A phenylalanine on a helix of the FAD assembly factor SdhE, from a Deltaproteobacteria bacterium, lies amid a patch of hydrophobic and charged side chains. The binder modelled against this patch is a nanobody. All structures and outcomes here are computed, and none has been measured in an experiment.

The target sequence: MDEERDIIIKKIRFHASKRSSLELELVLNRFLDRCLESFDCDELLSVEKLLSVDDLELSKAIFRKKSPPVEMEHGLWQRILDSIYEDE

The starting nanobody, numbered sequentially rather than by an antibody scheme: QVQLQESGGGLVQAGGSLRLSCAASERRVVIFAMGWFRQGPGKEREFAAAIDFIFGDTYYADSVKGRFTISRDNDKNTVYLQMNSLKPDDTAVYYCAARARLRGDDILRPEGVDYWGQGTQVTVSS

Predicted complex (target, then binder):
């Protein structure tokens, strides 16, 4: 197990929990709970960068289904949106 | 489970006003939108008004635009419907509606509603 991977995952979880919007926090945690363990290191870095985006821009990207607000690996953004919008 | 509690219905003369309110009982469930549908005598349940909790956007059926105003209490899952210039055609049971899931139709359609209130009667006499 990679200690650097664990550190990145903890940072991702921390930033997801520090949102001022309850709706954004909920959907981010849903996505992380479903997908985070499956990501490789490059994808984890991309997710960390995504979570540095402010709440308004991130909410627009997610809830209005716009382009990713940061550069991402091909298909990653769609996987994120699919995980958020998957029926329970 | 989320329970929606409506209040404010009643009998009013044409041209009058009423204010409906609806509160969601469970605070730990994140509500993404709330709104109102209505069902008049012999009619299908139809959309009246809604407010989105993410961006605060409001939506109205054409039949109520300019007369009805939907608003939200901050920090609470409570919405209000101010109904002005009421007409006999506004007579209906008004149902509070809430959306707690992202997938599916939006709250402008019955299929996009996750929780319904029991309804409150509004009667507009001539």
């Amino acid at each position: 197990m990679d200690e650097e991977r664990d550190i990145i995952i903890k940072k991702i979880r921390f930033h997801a929990s520090k949102r001022s919007s309850l709706e954004l926090e909920l959907v981010l945690n849903r996505f992380l709970d479903r997908c985070l363990e499956s990501f490789d290191c490059d994808e984890l870095l991309s997710v960390e960068k995504l979570l540095s985006v402010d709440d308004l821009e991130l909410s627009k990207a997610i809830f209005r289904k716009k382009s990713p607000p940061v550069e991402m690996e091909h298909g990653l953004w769609q996987r994120i949106l699919d995980s958020i919008y998957e029926d329970e | 489970q989320v329970q929606l509690q409506e209040s404010g219905g009643g009998l009013v003369q044409a041209g009058g006003s009423l204010r409906l309110s609806c509160a969601a009982s469970e605070r730990r469930v994140v509500i993404f939108a709330m709104g109102w549908f209505r069902q008049g005598p012999g009619k299908e349940r139809e959309f009246a008004a809604a407010i989105d909790f993410i961006f605060g956007d409001t939506y109205y059926a054409d039949s109520v635009k300019g007369r009805f105003t939907i608003s939200r209490d901050n920090d609470k899952n409570t919405v209000y419907l101010q109904m002005n210039s009421l007409k006999p055609d506004d007579t209906a049971v008004y149902y509070c509606a809430a959306r707690a899931r992202l997938r599916g139709d939006d709250i402008l359609r019955p299929e996009g509603v996750d929780y319904w209130g029991q309804g409150t009667q509004v009667t507009v006499s001539s």

In the starting model, the binder's CDR1 rests V30 and F32 on the target helix bearing E23 and L26. CDR2 meets the helix bearing that phenylalanine, F63, while CDR3 reaches toward the target's tail around Y85. Each trial alters the reference, meaning the best design so far.

What happens on changing I to G at position 54, in CDR2?

The variant is predicted to bind far more weakly, and the reference stays. The binder's I54 lies against target E23 and F63, whereas with glycine the complex cannot be placed reliably. Removing the side chain probably costs that packing and loosens the loop.

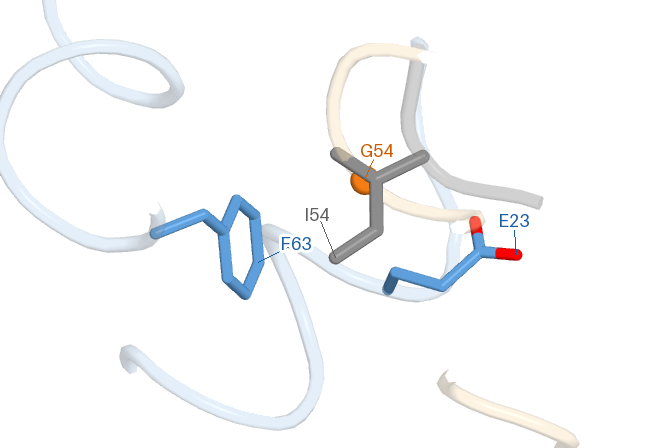
I to G at position 54 beside target E23 and F63, with the old side chain gray, the new residue orange and the target's residues blue. Dashes in these pictures mark polar contacts in a single prediction; the text counts only contacts that most of the models share.

What about L to G at position 102 with G to A at position 104, both in CDR3?

The pair is computed to be very unfavorable and is dropped. The binder's L102 nestles among target V27, F63, I84 and Y85, while G104 has no lasting contact. The variant finds no dependable binding mode. Loss of the leucine's hydrophobic surface is the likelier cause, though the changes are not separated.

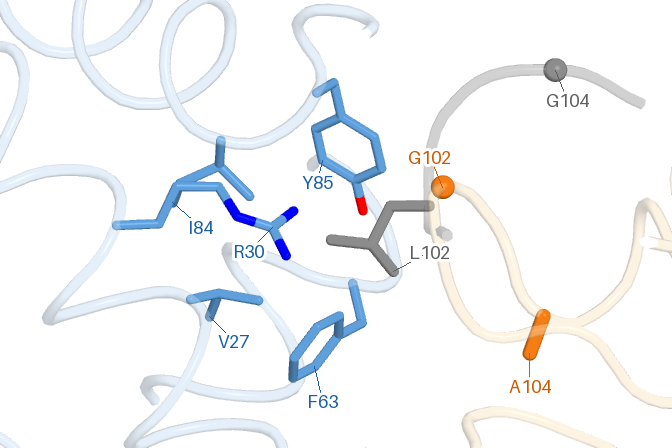
L to G at position 102 and G to A at position 104, overlaid on the earlier pose with target V27, R30, F63, I84 and Y85.

How does A to E at position 33, in CDR1, fare?

It is predicted to strengthen binding, and this design becomes the reference. Neither alanine nor glutamate holds a steady contact with the target, so the contacts do not explain the gain.

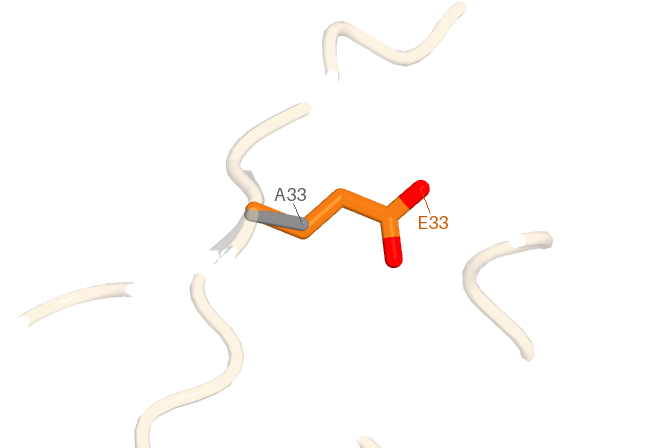
A to E at position 33, with no target residue near enough to draw.

What follows from F to D at position 55, in CDR2?

This is expected to be a much weaker binder and is set aside. The binder's F55 lies across target S59, K60, F63 and R64, but the aspartate variant yields no trustworthy complex. Although lysine and arginine are positive, their long carbon stems seem to offer a surface better suited to a hydrophobic partner than to a short acid.

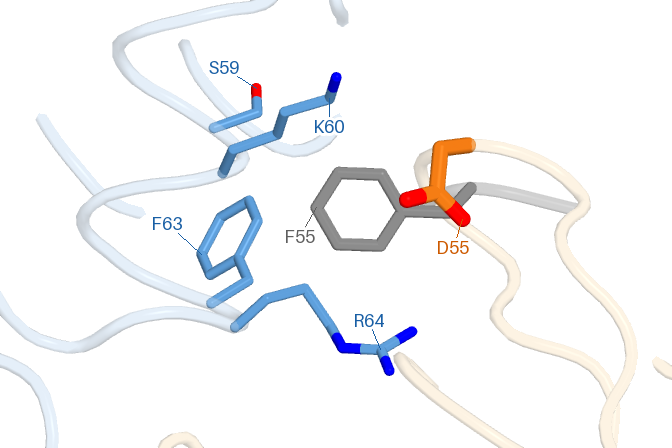
F to D at position 55, with target S59, K60, F63 and R64.

And F to S at position 53 with D to S at position 57, both in CDR2?

Together they are predicted to weaken binding, so neither is kept. The binder's F53 only grazes target E23, and S53 forms a hydrogen bond to it. However, the salt bridge from binder D57 to target R64 dwindles to a faint touch with serine. That loss may outweigh the new bond, though removing the ring could also matter.

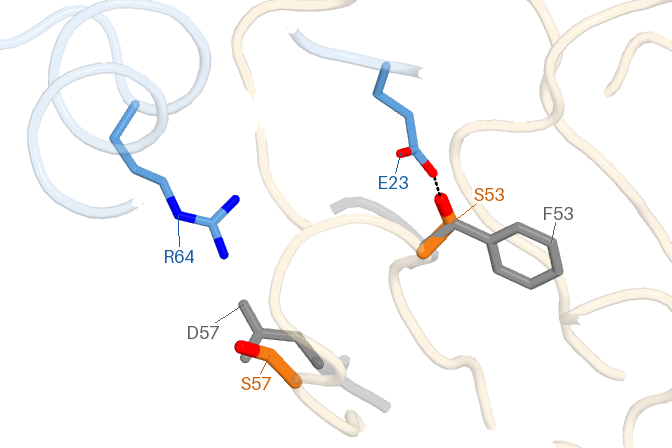
F to S at position 53 and D to S at position 57, with target E23 and R64.

What comes of I to N at position 31, in CDR1, with R to Y at position 101, in CDR3?

The design is predicted to bind much more weakly and is discarded. The binder's I31 merely brushes target E23 and R101 has no regular partner, yet the variant cannot be positioned with confidence. Direct contacts do not account for this, and an effect on loop shape is only a possibility.

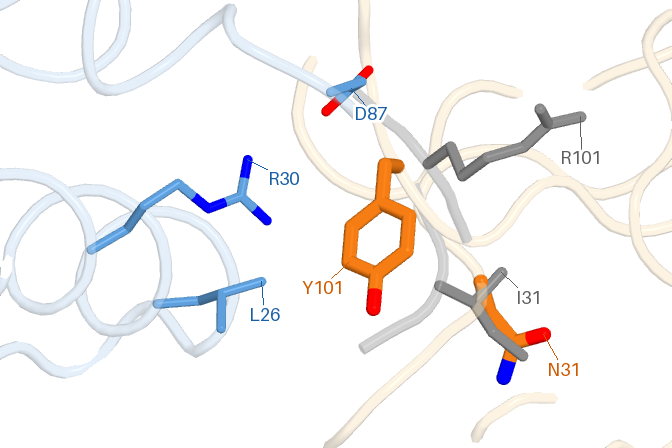
I to N at position 31 and R to Y at position 101, overlaid on the earlier pose with target L26, R30 and D87.

What does F to I at position 55 do?

It is computed to be unfavorable, and phenylalanine stays. Isoleucine still meets target S59, K60 and R64 but misses F63. Elsewhere, binder F32 trades target L26 for V27, binder F53 settles on E23, and binder D52 gains a salt bridge to R64. These do not compensate, perhaps because a side chain branched next to the backbone fits poorly at position 55.

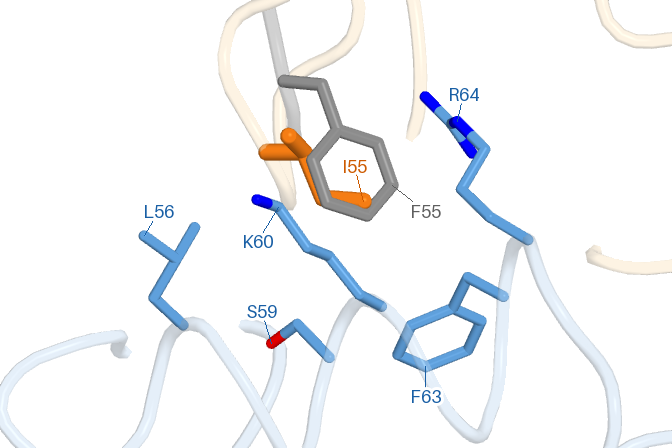
F to I at position 55, with target L56, S59, K60, F63 and R64.

And F to L at position 55?

Predicted binding is about the same, and the reference is unchanged. Leucine also touches target S59, K60 and R64 without F63, while binder F32 picks up target V27. An aromatic ring thus appears dispensable, and the difference from isoleucine suggests that shape matters.

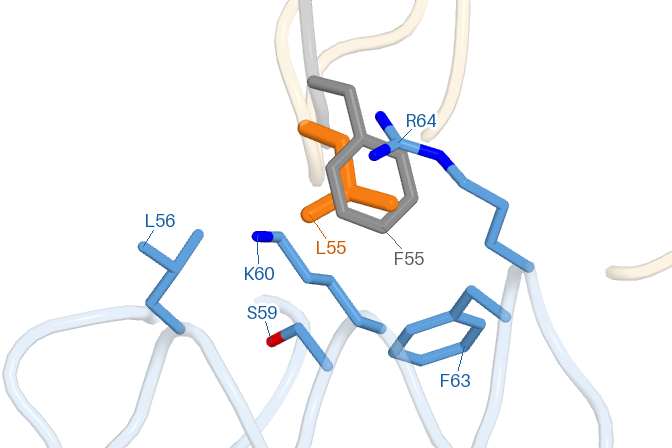
F to L at position 55, with target L56, S59, K60, F63 and R64.

How about F to Q at position 55?

This change is predicted to weaken binding greatly and is not kept. No reliable arrangement replaces the ring's packing along target S59, K60, F63 and R64. Glutamine is near leucine in size, so its polar amide is a plausible culprit.

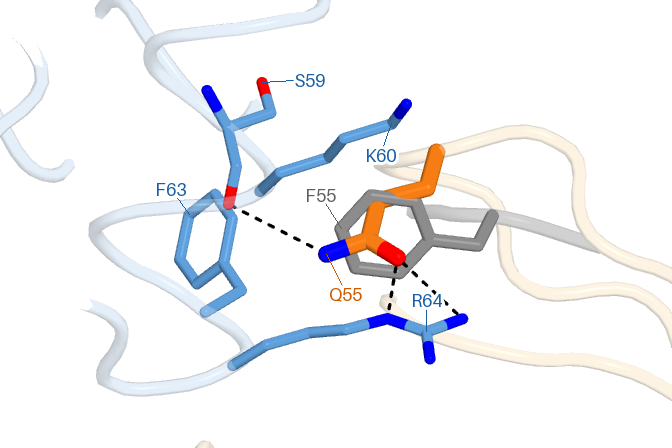
F to Q at position 55, with target S59, K60, F63 and R64.

What results from I to R at position 31 with G to K at position 104?

The variant is expected to be a weaker binder, and the reference stands. Position 31 skims target E23 as before. The binder's K104, unlike glycine, lies against target Y85 and D87 and forms a salt bridge with the latter. Binder L102 adds a backbone hydrogen bond with target E86, and binder F32 reaches V27. These added contacts leave the decline unexplained.

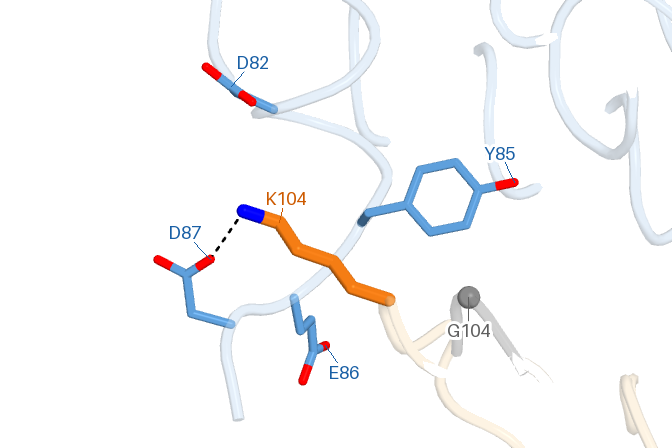
G to K at position 104, with target D82, Y85, E86 and D87.

What of F to M at position 55 with R to I at position 101?

The combination is computed to be strongly unfavorable and is dropped. The binder's F55 covers the target helix around F63 and R101 has no steady contact, while the variant has no convincing placement. Flexible methionine may fill the site poorly, but both trials that replace R101 fare badly, so neither change can take the blame alone.

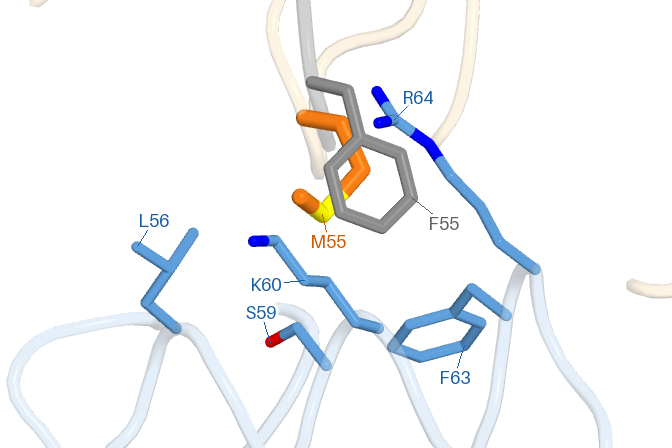
F to M at position 55, with target L56, S59, K60, F63 and R64.

What happens with L to V at position 102 and G to S at position 104?

The design is predicted to bind more tightly and becomes the reference. Where leucine touches target F63, I84 and Y85, valine meets V27 and Y85 and hydrogen-bonds with E86, including backbone to backbone. Serine, replacing an unengaged glycine, rests on target Y85, makes backbone hydrogen bonds to K66 and D87, and adds a further bond to D87. The pair may seat CDR3 more snugly along the target's tail.

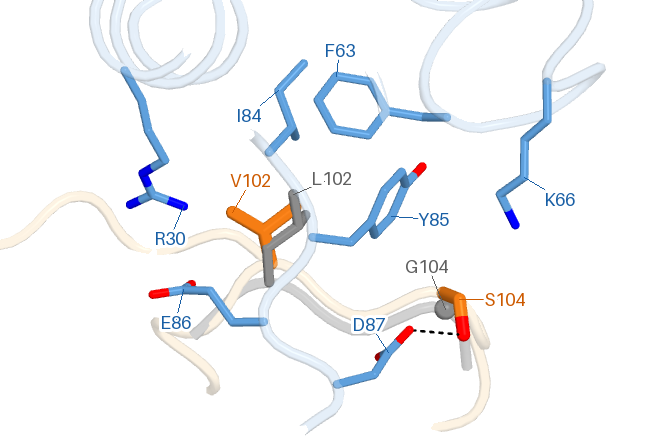
L to V at position 102 and G to S at position 104, with target F63, K66, I84, Y85, E86 and D87.

How do I to L at position 54 and R to S at position 103 fare?

They are computed to be roughly neutral and are not carried forward. Leucine retains isoleucine's contacts with target E23 and F63 and adds S59, while binder D52 gains a salt bridge to target R64. In CDR3, R103 by now only grazes the target's tail, as does serine, so there is probably little to lose.

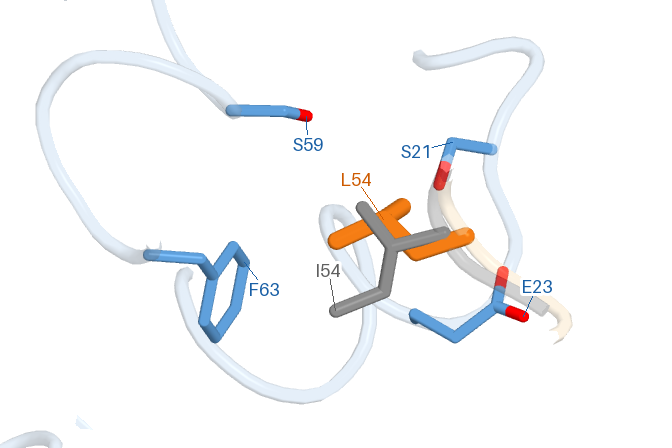
I to L at position 54, with target S21, E23, S59 and F63.

What about I to L at position 31, V to L at position 102 and S to G at position 104?

These changes are predicted to weaken binding, and the reference holds. Position 31 still only brushes target E23. The binder's L102 lies on target F63 and Y85 without the bonds to E86, and G104 keeps just a light touch on target K65 and Y85. Losing the CDR3 hydrogen bonds is the likely cost, mirroring the earlier gain.

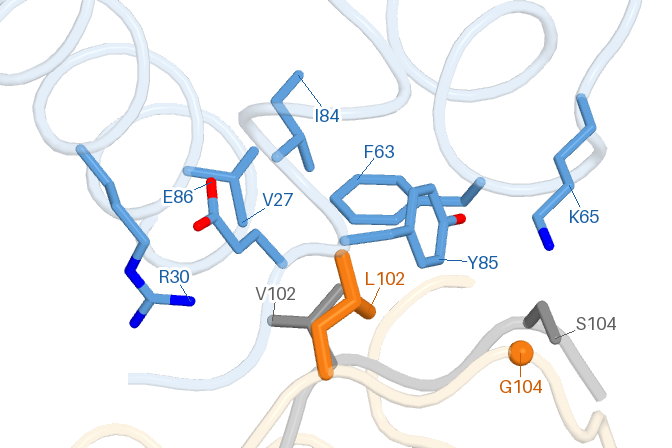
V to L at position 102 and S to G at position 104, with target V27, F63, K65, I84, Y85 and E86.

What does F to W at position 55 bring?

A far weaker binder is expected, so phenylalanine remains. The smaller ring fits against target S59, K60, F63 and R64, whereas tryptophan gives no dependable complex. Its fused rings may be too bulky for this spot.

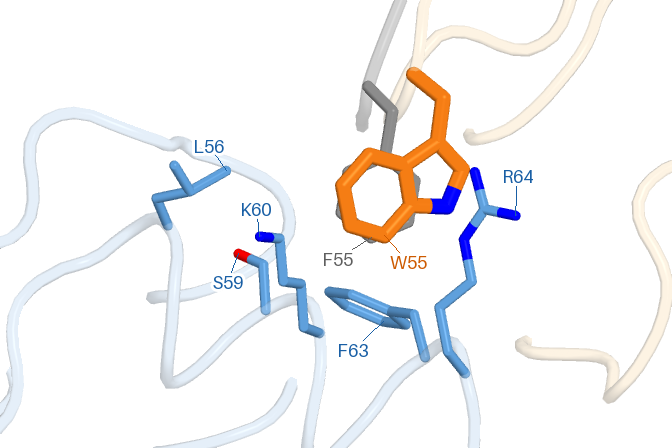
F to W at position 55, with target L56, S59, K60, F63 and R64.

And I to V at position 31?

Predicted binding hardly moves, and the reference stays. Both side chains make only glancing contact with target E23, so trimming a carbon presumably matters little.

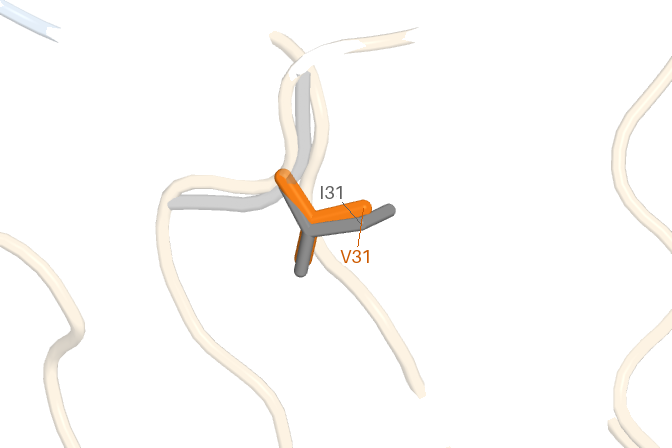
I to V at position 31, with no target residue near enough to draw.

What comes of I to V at position 31 and F to L at position 32, in CDR1, with Y to W at position 59, in CDR2?

The set is computed to be favorable and becomes the reference. The binder's L32 touches target E23 and V27, where F32 meets E23, L26 and F63. Position 31 stays marginal, and binder position 59 has no steady contact before or after. Framework R72 gains a salt bridge to target E23, binder F53 leans on that same glutamate, and binder A100 makes a backbone hydrogen bond to target R30. Meanwhile, binder I54 and S104 lose their packing against target E23 and Y85, respectively. A small reseating of the nanobody may explain the gain, but no single change can be credited.

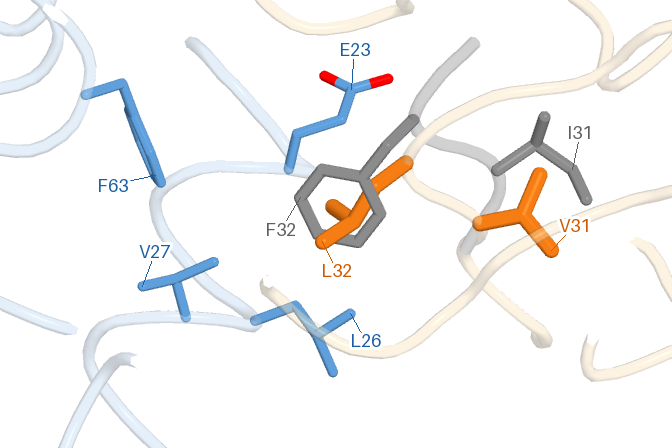
F to L at position 32 and I to V at position 31, with target E23, L26, V27 and F63.

Which design is best overall?

It is this last reference, carrying V31, L32, E33, W59, V102 and S104. It is predicted to bind far more tightly than the start, with moderate confidence in the modelled interface.

Its sequence: QVQLQESGGGLVQAGGSLRLSCAASERRVVVLEMGWFRQGPGKEREFAAAIDFIFGDTWYADSVKGRFTISRDNDKNTVYLQMNSLKPDDTAVYYCAARARVRSDDILRPEGVDYWGQGTQVTVSS

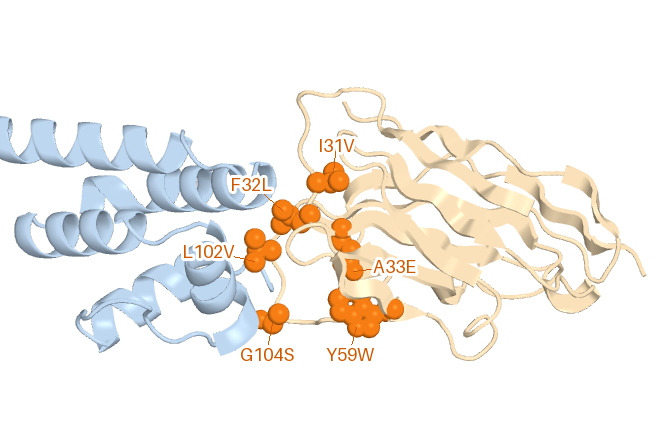
The whole final complex, with the target pale blue, the binder pale orange and side chains that differ from the start as orange spheres.

What does this target want from a binder?

The predictions favor well-fitted hydrophobic side chains around target F63, supplied in the final model by binder positions 54, 55 and 102. Position 54 suits isoleucine and apparently leucine. Position 55 is selective: phenylalanine or leucine serves, isoleucine does worse, and aspartate, glutamine and tryptophan do far worse. In CDR1, V30 and L32 cover the target helix around E23.

Around this core, the predictions favor V102 paired with S104, hydrogen-bonded to target E86 and D87. The best model also has salt bridges from binder D57 to target R64 and from binder R72 to target E23. The results argue against glycine at position 54 and, less directly, against glycine at position 102 or replacing binder D57 or R101. An added salt bridge or hydrogen bond does not by itself ensure tighter predicted binding.